# Mutational analysis of a nanobody designed against FEI 2

The target is the LRR receptor-like serine/threonine-protein kinase FEI 2.

Target sequence: MSSLFGNFQWPLLQCILLLCTLAKEIRTLSPDGQALVNFRTAILSSDGVIQQWRPEDPDPCGWKGVKCDPKSKRVISLSLPGHKLSGSISPDIGKLDQLQFLALHDNNFYGTIPSDIGNCTYLGSLFLQGNYLSGLIPSELGNISELENLDLSSNSLSGSIPPSLGKLNKLVLL

Starting nanobody, numbered sequentially along the chain: DVQLQESGGGLVQAGGSLRLSCAASGSIDDIDLAGWWRQAPGKEREFVARIFSEGSKDLADSVKGRFTISIDSAENTLALQMNRLKPEDTAVYYCFAWGRGNYWGQGTQVTVSS

The two are predicted to dock like this:
């Protein structure tokens, strides 16, 4: 009777609970990882670099081009220059609100720079040069008080530099 | 506190070469970017060259074809090879590194005589 409980009645409930726990652990990609998965869906073609990103991983910290804070496991750097990335820059980049470094230069990105990048208030460096980005430079870049390095050259951007960038006293290059 | 220190500056005749080096006094976490800026007397600081951790490089148009940026991983130093130097390259050259913070060197004087 105890062996049947051990095998079917009680251990079945425990196996179900264990399987649910294991499935939850296996399926739980961090919010930053999910934001990067959404970022990838806006990319229509590449040299294959972002195919190394496995959504079943618990966090994105081993993904090509991704660096995380070793304690918090939050994404602090995304760098994918020169990978023939074609598509748009997803607004979900703004969910990486611990991001300090973003480099997507020398790709084939088109569309606008999403205003959501202004949510990355710790961003110190933004390199988007050498793409086909269009539209206005978002005034929300002025929300990024830590911004020191900014390069948007060699794109199809229009309009003037937003006055809000004049508030960035750490900015060295525009 | 980590500090960057430049070396290799000096006086050189036009057409000559210099090699600048930049070393850190301690560890810099996860360097994403390193490079060189310069400032001539009475002028704004200007970008010279930078190298990203994945190996991509940018050089200012004024130095393309003459300057080369590299990392010596054995010595953990950043280098700037400056060839075919011109008097207009005369400036104080500063190295920088970006990781979990921004680090700047003290600067080294490069003087190119005509």
């Amino acid at each position: 009777m105890s062996s049947l409980f051990g095998n079917f009645q009680w251990p079945l409930l425990q196996c179900i609970l264990l399987l649910c726990t294991l499935a939850k652990e296996i399926r739980t990609l961090s919010p930053d990882g999910q934001a990067l998965v959404n970022f990838r869906t806006a990319i229509l073609s590449s040299d294959g670099v972002i195919q190394q990103w496995r959504p079943e991983d618990p966090d994105p910290c081993g993904w090509k081009g991704v660096k995380c804070d070793p304690k918090s496991k939050r994404v602090i750097s995304l760098s994918l220059p020169g990978h023939k990335l074609s598509g748009s820059i997803s607004p979900d980049i703004g969910k990486l609100d611990q991001l300090q470094f973003l480099a997507l230069h020398d790709n084939n990105f088109y569309g606008t720079i999403p205003s959501d990048i202004g949510n990355c208030t710790y961003l110190g460096s933004l390199f988007l040069q050498g793409n086909y980005l269009s539209g206005l430079i978002p005034s929300e870049l002025g929300n990024i008080s830590e911004l020191e390095n900014l390069d948007l050259s060699s794109n199809s951007l229009s309009g003037s530099i937003p006055p809000s960038l004049g508030k960035l006293n750490k900015l060295v290059l525009l | 506190d980590v500090q960057l220190q430049e070396s290799g500056g000096g006086l050189v005749q036009a057409g000559g070469s210099l090699r600048l080096s930049c070393a850190a006094s301690g560890s810099i976490d996860d360097i994403d970017l390193a490079g060189w800026w310069r400032q001539a007397p009475g002028k704004e600081r200007e970008f010279v060259a930078r190298i990203f951790s994945e190996g991509s490089k940018d050089l200012a148009d004024s130095v393309k074809g003459r300057f080369t940026i590299s990392i010596d991983s054995a010595e953990n130093t950043l280098a700037l090879q400056m060839n075919r130097l011109k008097p207009e390259d005369t400036a104080v050259y500063y190295c920088f590194a970006w990781g979990r913070g921004n680090y700047w060197g003290q600067g080294t004087q490069v003087t190119v005589s005509s």

All structures and outcomes described here are computed predictions, not measurements.

1. R50Y, in the binder's CDR2, is predicted to be highly detrimental to binding relative to the reference (the best design so far, initially the starting nanobody). R50 lies against target F127 and forms a salt bridge with target D151, whereas the mutant cannot be placed reliably on the target. Tyrosine could cover an aromatic surface but has no positive charge to offer the aspartate, which probably explains the loss. R50 is kept.

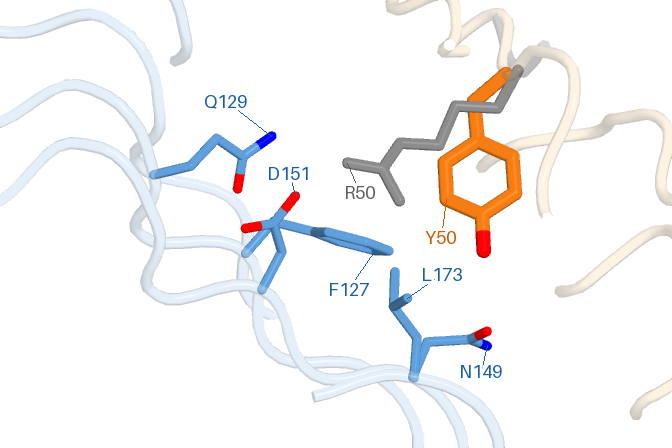
R50Y is overlaid on the reference pose, with the old side chain gray, the new one orange and target residues, including F127 and D151, blue. Each close-up shows one of several predicted models, with close polar atoms joined by dashes; the description keeps to bonds found in a majority of the models.

2. The F52H/E54N mutant, also in CDR2, loses much of its predicted affinity. In the reference, F52 rests against target F101, H105 and F127, while E54 hydrogen-bonds to target S79 and touches P81. The mutant has no dependable binding geometry and is discarded. A smaller, more polar ring may suit the aromatic patch poorly, but either mutation could be responsible.

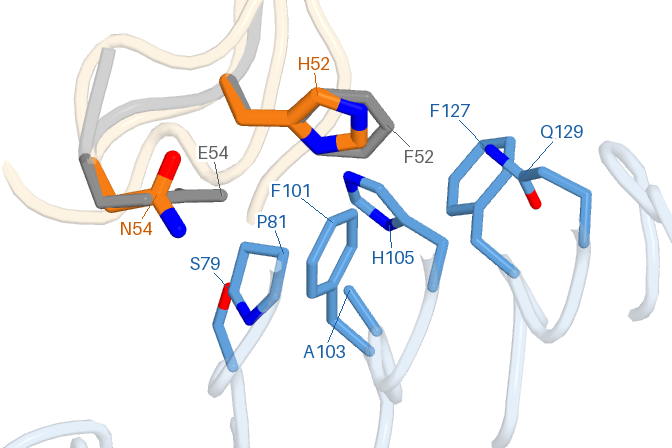
F52H and E54N are overlaid on the reference pose near target S79, P81, F101, H105 and F127.

3. For N102R, in CDR3, the computed effect on binding is strongly favorable. The asparagine's hydrogen bond to target E148 becomes a salt bridge, and this charge pairing is the likeliest source of the gain. Elsewhere, binder W98 gains a hydrogen bond to target S125, and binder E54 gains one to target H105 while approaching the like-charged D106. Binder F52 loses contact with target F101, and binder S56 and D58 lose their hydrogen bonds to target H105 and Q129. This mutant becomes the reference.

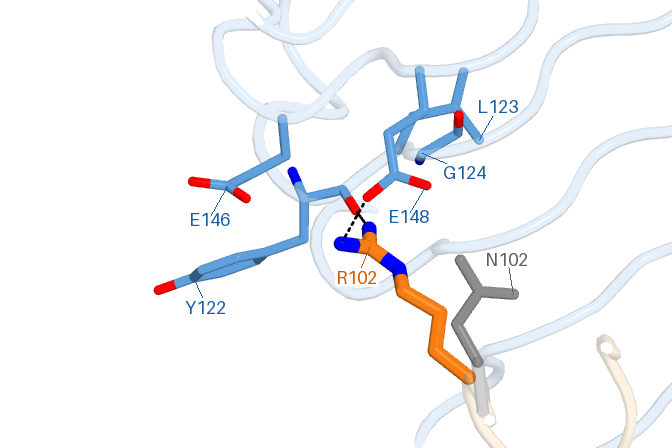
N102R is shown near target G124, E146 and E148, with the previous binder overlaid on the new pose.

4. Following D58N in CDR2 and R102A in CDR3, predicted binding is greatly reduced. N58 removes a negative charge near target D151 but only grazes target Q129. A102 cannot maintain the salt bridge with target E148, and binder W98 loses its hold on target S125. These losses plausibly outweigh any relief of repulsion, although D58N is not tested alone. Neither mutation is retained.

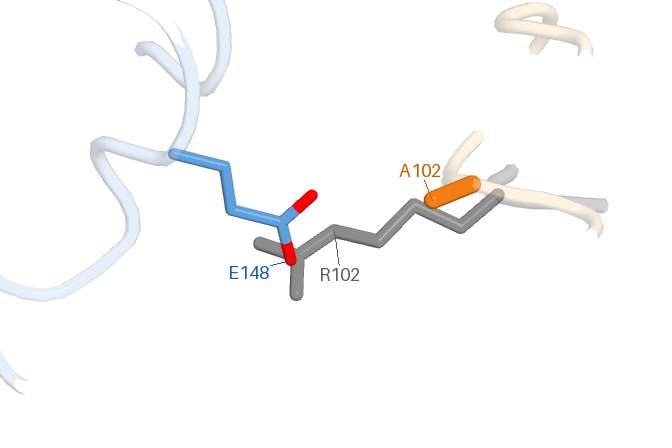
R102A is shown beside target E148, with the previous binder overlaid on the new pose.

5. By the model's reckoning, the R102L mutant is a much weaker binder than the reference. Leucine makes only glancing contact with target E148, and binder W98 again parts from target S125. Renewed contact between binder F52 and target F101 does not compensate. Hydrophobic bulk therefore seems a poor substitute for charge beside this glutamate, and R102 stays.

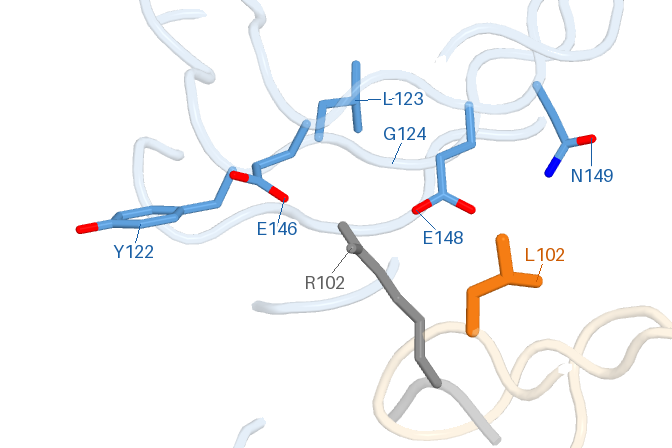
R102L is shown near target Y122, G124, E146 and E148.

6. E54Q in CDR2 and R100Q in CDR3 are together predicted to be neutral for binding. Q54 still touches target P81 and escapes the repulsion from D106, but gives up the hydrogen bond to H105. Q100 loses the arginine's hydrogen bond to the backbone of target C68 and merely brushes the surrounding residues. The gains and losses may cancel, or each may be small. The reference is unchanged.

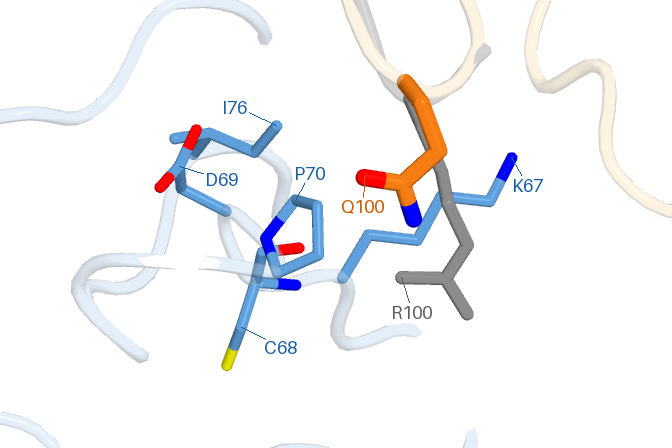
R100Q is shown near target K67, C68, D69, P70 and I76.

7. The L33T mutant, in CDR1, suffers a large drop in predicted affinity. L33 nestles against target F101 and F127, and with threonine no convincing complex emerges. A shorter side chain bearing a hydroxyl presumably covers these nonpolar rings poorly. Leucine is retained.

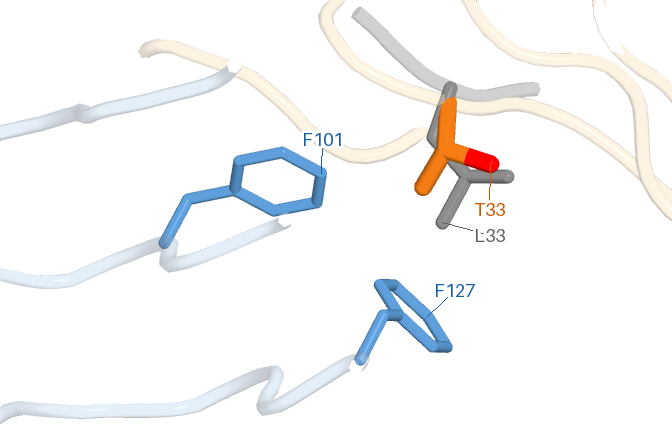
L33T is shown beside target F101 and F127.

8. For G99A with R100W, both in CDR3, the computed effect is favorable. A99, like the glycine before it, scarcely reaches target K67. W100 exchanges the hydrogen bond to the target C68 backbone for close contact with K67. An indole can lie along a lysine side chain, and removing arginine may ease repulsion there, but a contribution from alanine stiffening the loop cannot be excluded. Both mutations enter the reference.

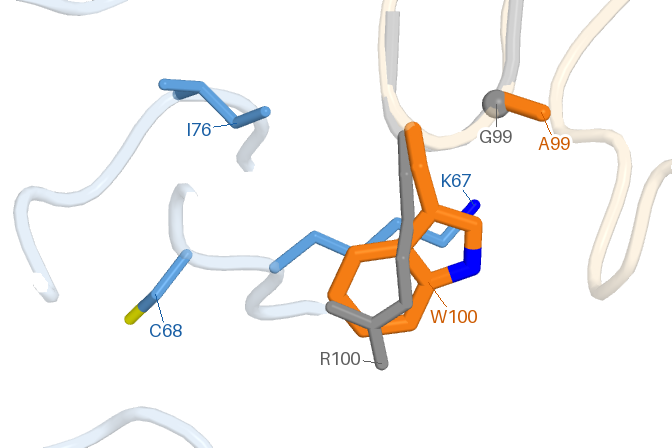
G99A and R100W are shown near target K67, C68 and I76.

9. Following L33F in CDR1 and W98Y in CDR3, modelled binding falls sharply. F33 keeps the contacts with target F101 and F127 and extends to S125 and N149. Y98 still meets target F101 and S125, but leaves Q100 and G124 and moves its hydrogen bond from S125 to E148. Binder R102 also fits less closely against E148. Crowding by phenylalanine or loss of the broad indole could be responsible, and neither mutation is kept.

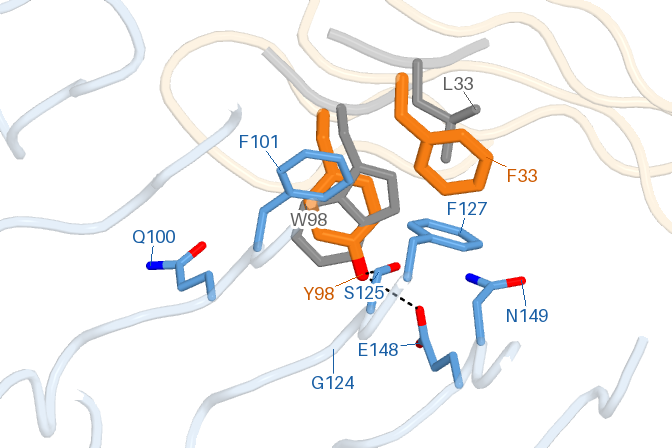
L33F and W98Y are shown near target F101, S125, F127 and E148.

10. The model ranks the CDR1 mutant D30F/D32K as a far weaker binder than the reference. D30 hydrogen-bonds to target K67 through its backbone, while D32 forms a salt bridge with K67, hydrogen-bonds to target S77 and touches F101. The mutant finds no reliable placement and is dropped. Setting a lysine against K67 is the more obvious liability, though D30F may contribute.

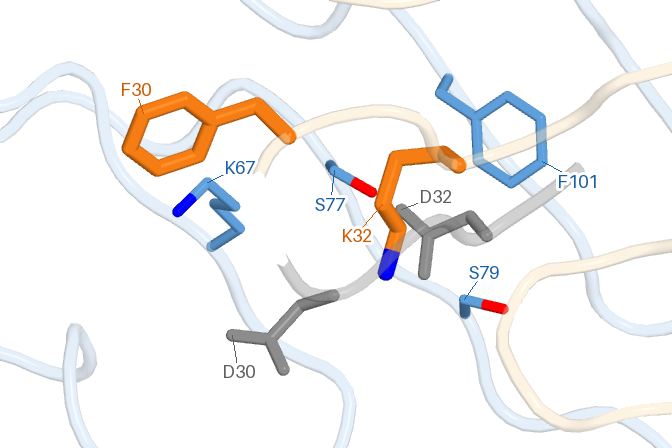
D30F and D32K are shown near target K67, S77, S79 and F101.

11. R102Y is expected to be detrimental to binding relative to the reference. Tyrosine abandons the salt bridge with target E148, instead resting on target G124 and hydrogen-bonding to S125. Binder W98 loses those same interactions and now touches target S77, which loses its hydrogen bond to binder D32. The tyrosine thus appears to take over its neighbor's contacts without replacing the charge pair. Arginine remains.

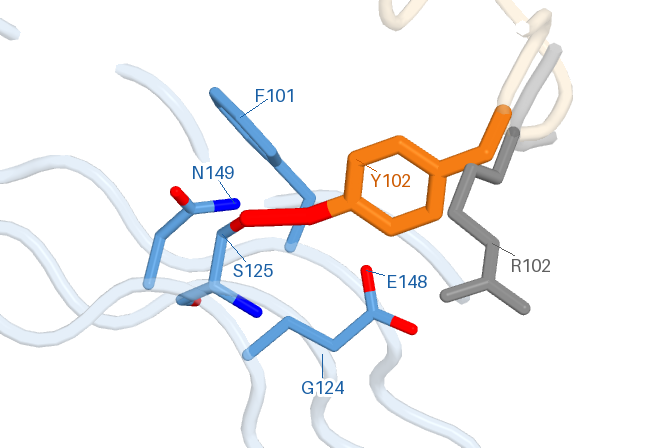
R102Y is shown near target G124, S125 and E148.

12. The S56T mutant, in CDR2, keeps about the same predicted affinity. Serine only skims target H105, and threonine similarly skims target D106, so the added methyl group probably has little to act on. The mutation is not adopted.

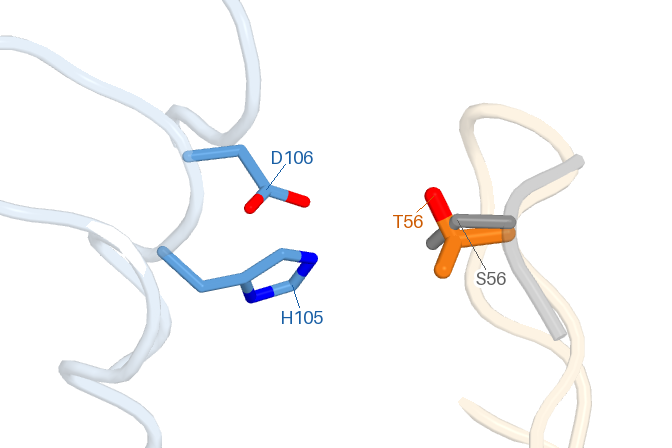
S56T is shown beside target H105 and D106.

13. For G101L with R102G, in CDR3, the computed effect is strongly unfavorable. In the reference, G101 lies at the fringe of target I76 and Q100, and R102 pairs with target E148. The mutant's bound position is uncertain. Loss of the salt bridge would fit the other replacements of R102, although moving the glycine could also reshape the loop. Both mutations are discarded.

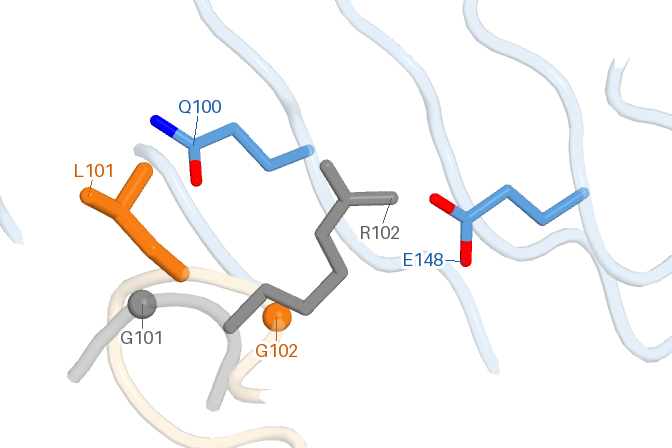
G101L and R102G are overlaid on the reference pose near target Q100 and E148.

14. Following I31F, in CDR1, predicted binding is enhanced. Neither residue makes a persistent contact with the target. Binder D32 gains contact with target S79, while binder framework residue R45 loses a hydrogen bond to the backbone of target K170. The ring may adjust the shape of CDR1, but the contacts do not clearly explain the gain. I31F joins the reference.

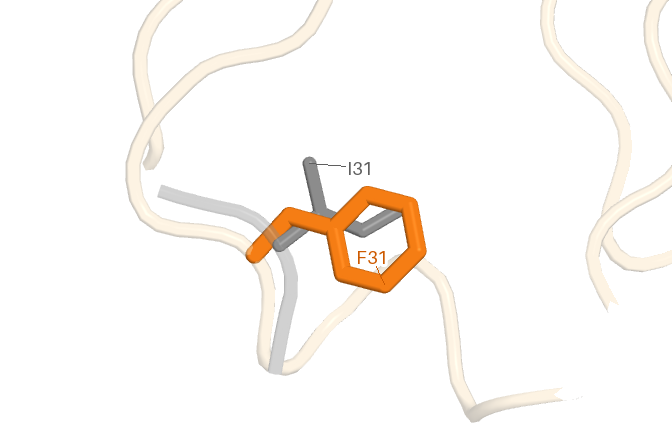
I31F is shown with no target residue close enough to be drawn.

15. By the model's reckoning, the CDR2 mutant K57T is about as good a binder as the reference. Neither lysine nor threonine engages the target consistently, which probably explains the tolerance. K57 is kept.

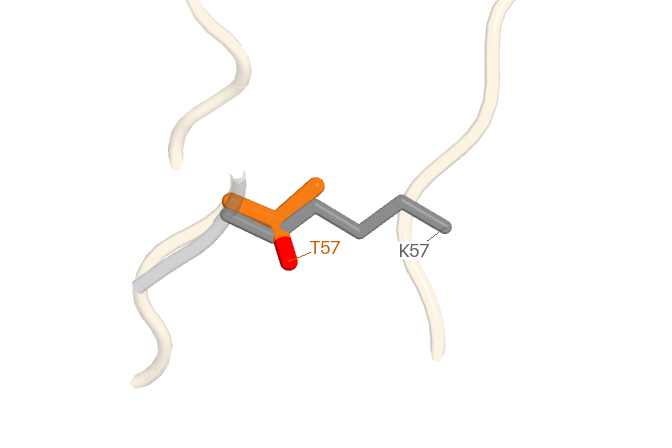
K57T is shown with no target residue close enough to be drawn.

The best design is mutant 14, which carries I31F, G99A, R100W and N102R. Its interface is confidently modelled, and it is predicted to bind far better than the starting nanobody.

Final sequence: DVQLQESGGGLVQAGGSLRLSCAASGSIDDFDLAGWWRQAPGKEREFVARIFSEGSKDLADSVKGRFTISIDSAENTLALQMNRLKPEDTAVYYCFAWAWGRYWGQGTQVTVSS

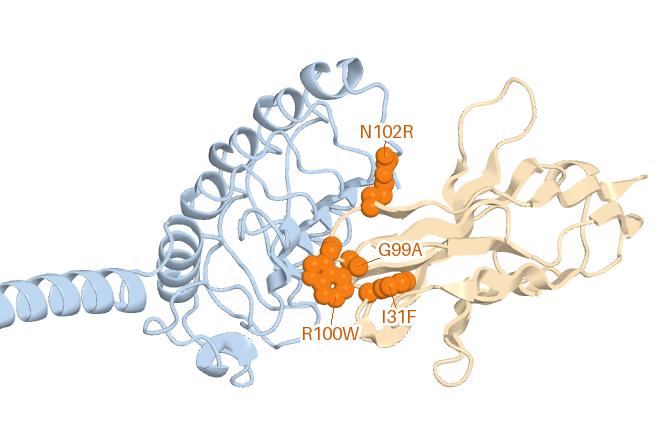
The final complex is shown with the target pale blue, the binder pale orange and the side chains that differ from the start as orange spheres.

The predictions favor a binder that covers the target's aromatic patch and pairs with the charges around it. In the center, binder L33 meets target F101 and F127, binder F52 meets H105 and F127, and binder W98 spans Q100, F101, G124 and S125. Leucine is clearly preferred to threonine at position 33, whereas the evidence for F52 and W98 comes from paired mutations.

Around this patch, the best-supported preference is for arginine at binder position 102, opposite target E148. The predictions also favor arginine at 50, opposite target D151, and probably an acidic residue at 32, opposite target K67. Binder A99 and W100 help as a pair, with the tryptophan lying against target K67 and I76 in the final design, and F31 seems to help indirectly. Binder positions 54, 56 and 57 tolerate the polar replacements tried. The changes to avoid are removing or reversing the paired charges and placing smaller, more polar side chains against the aromatic patch.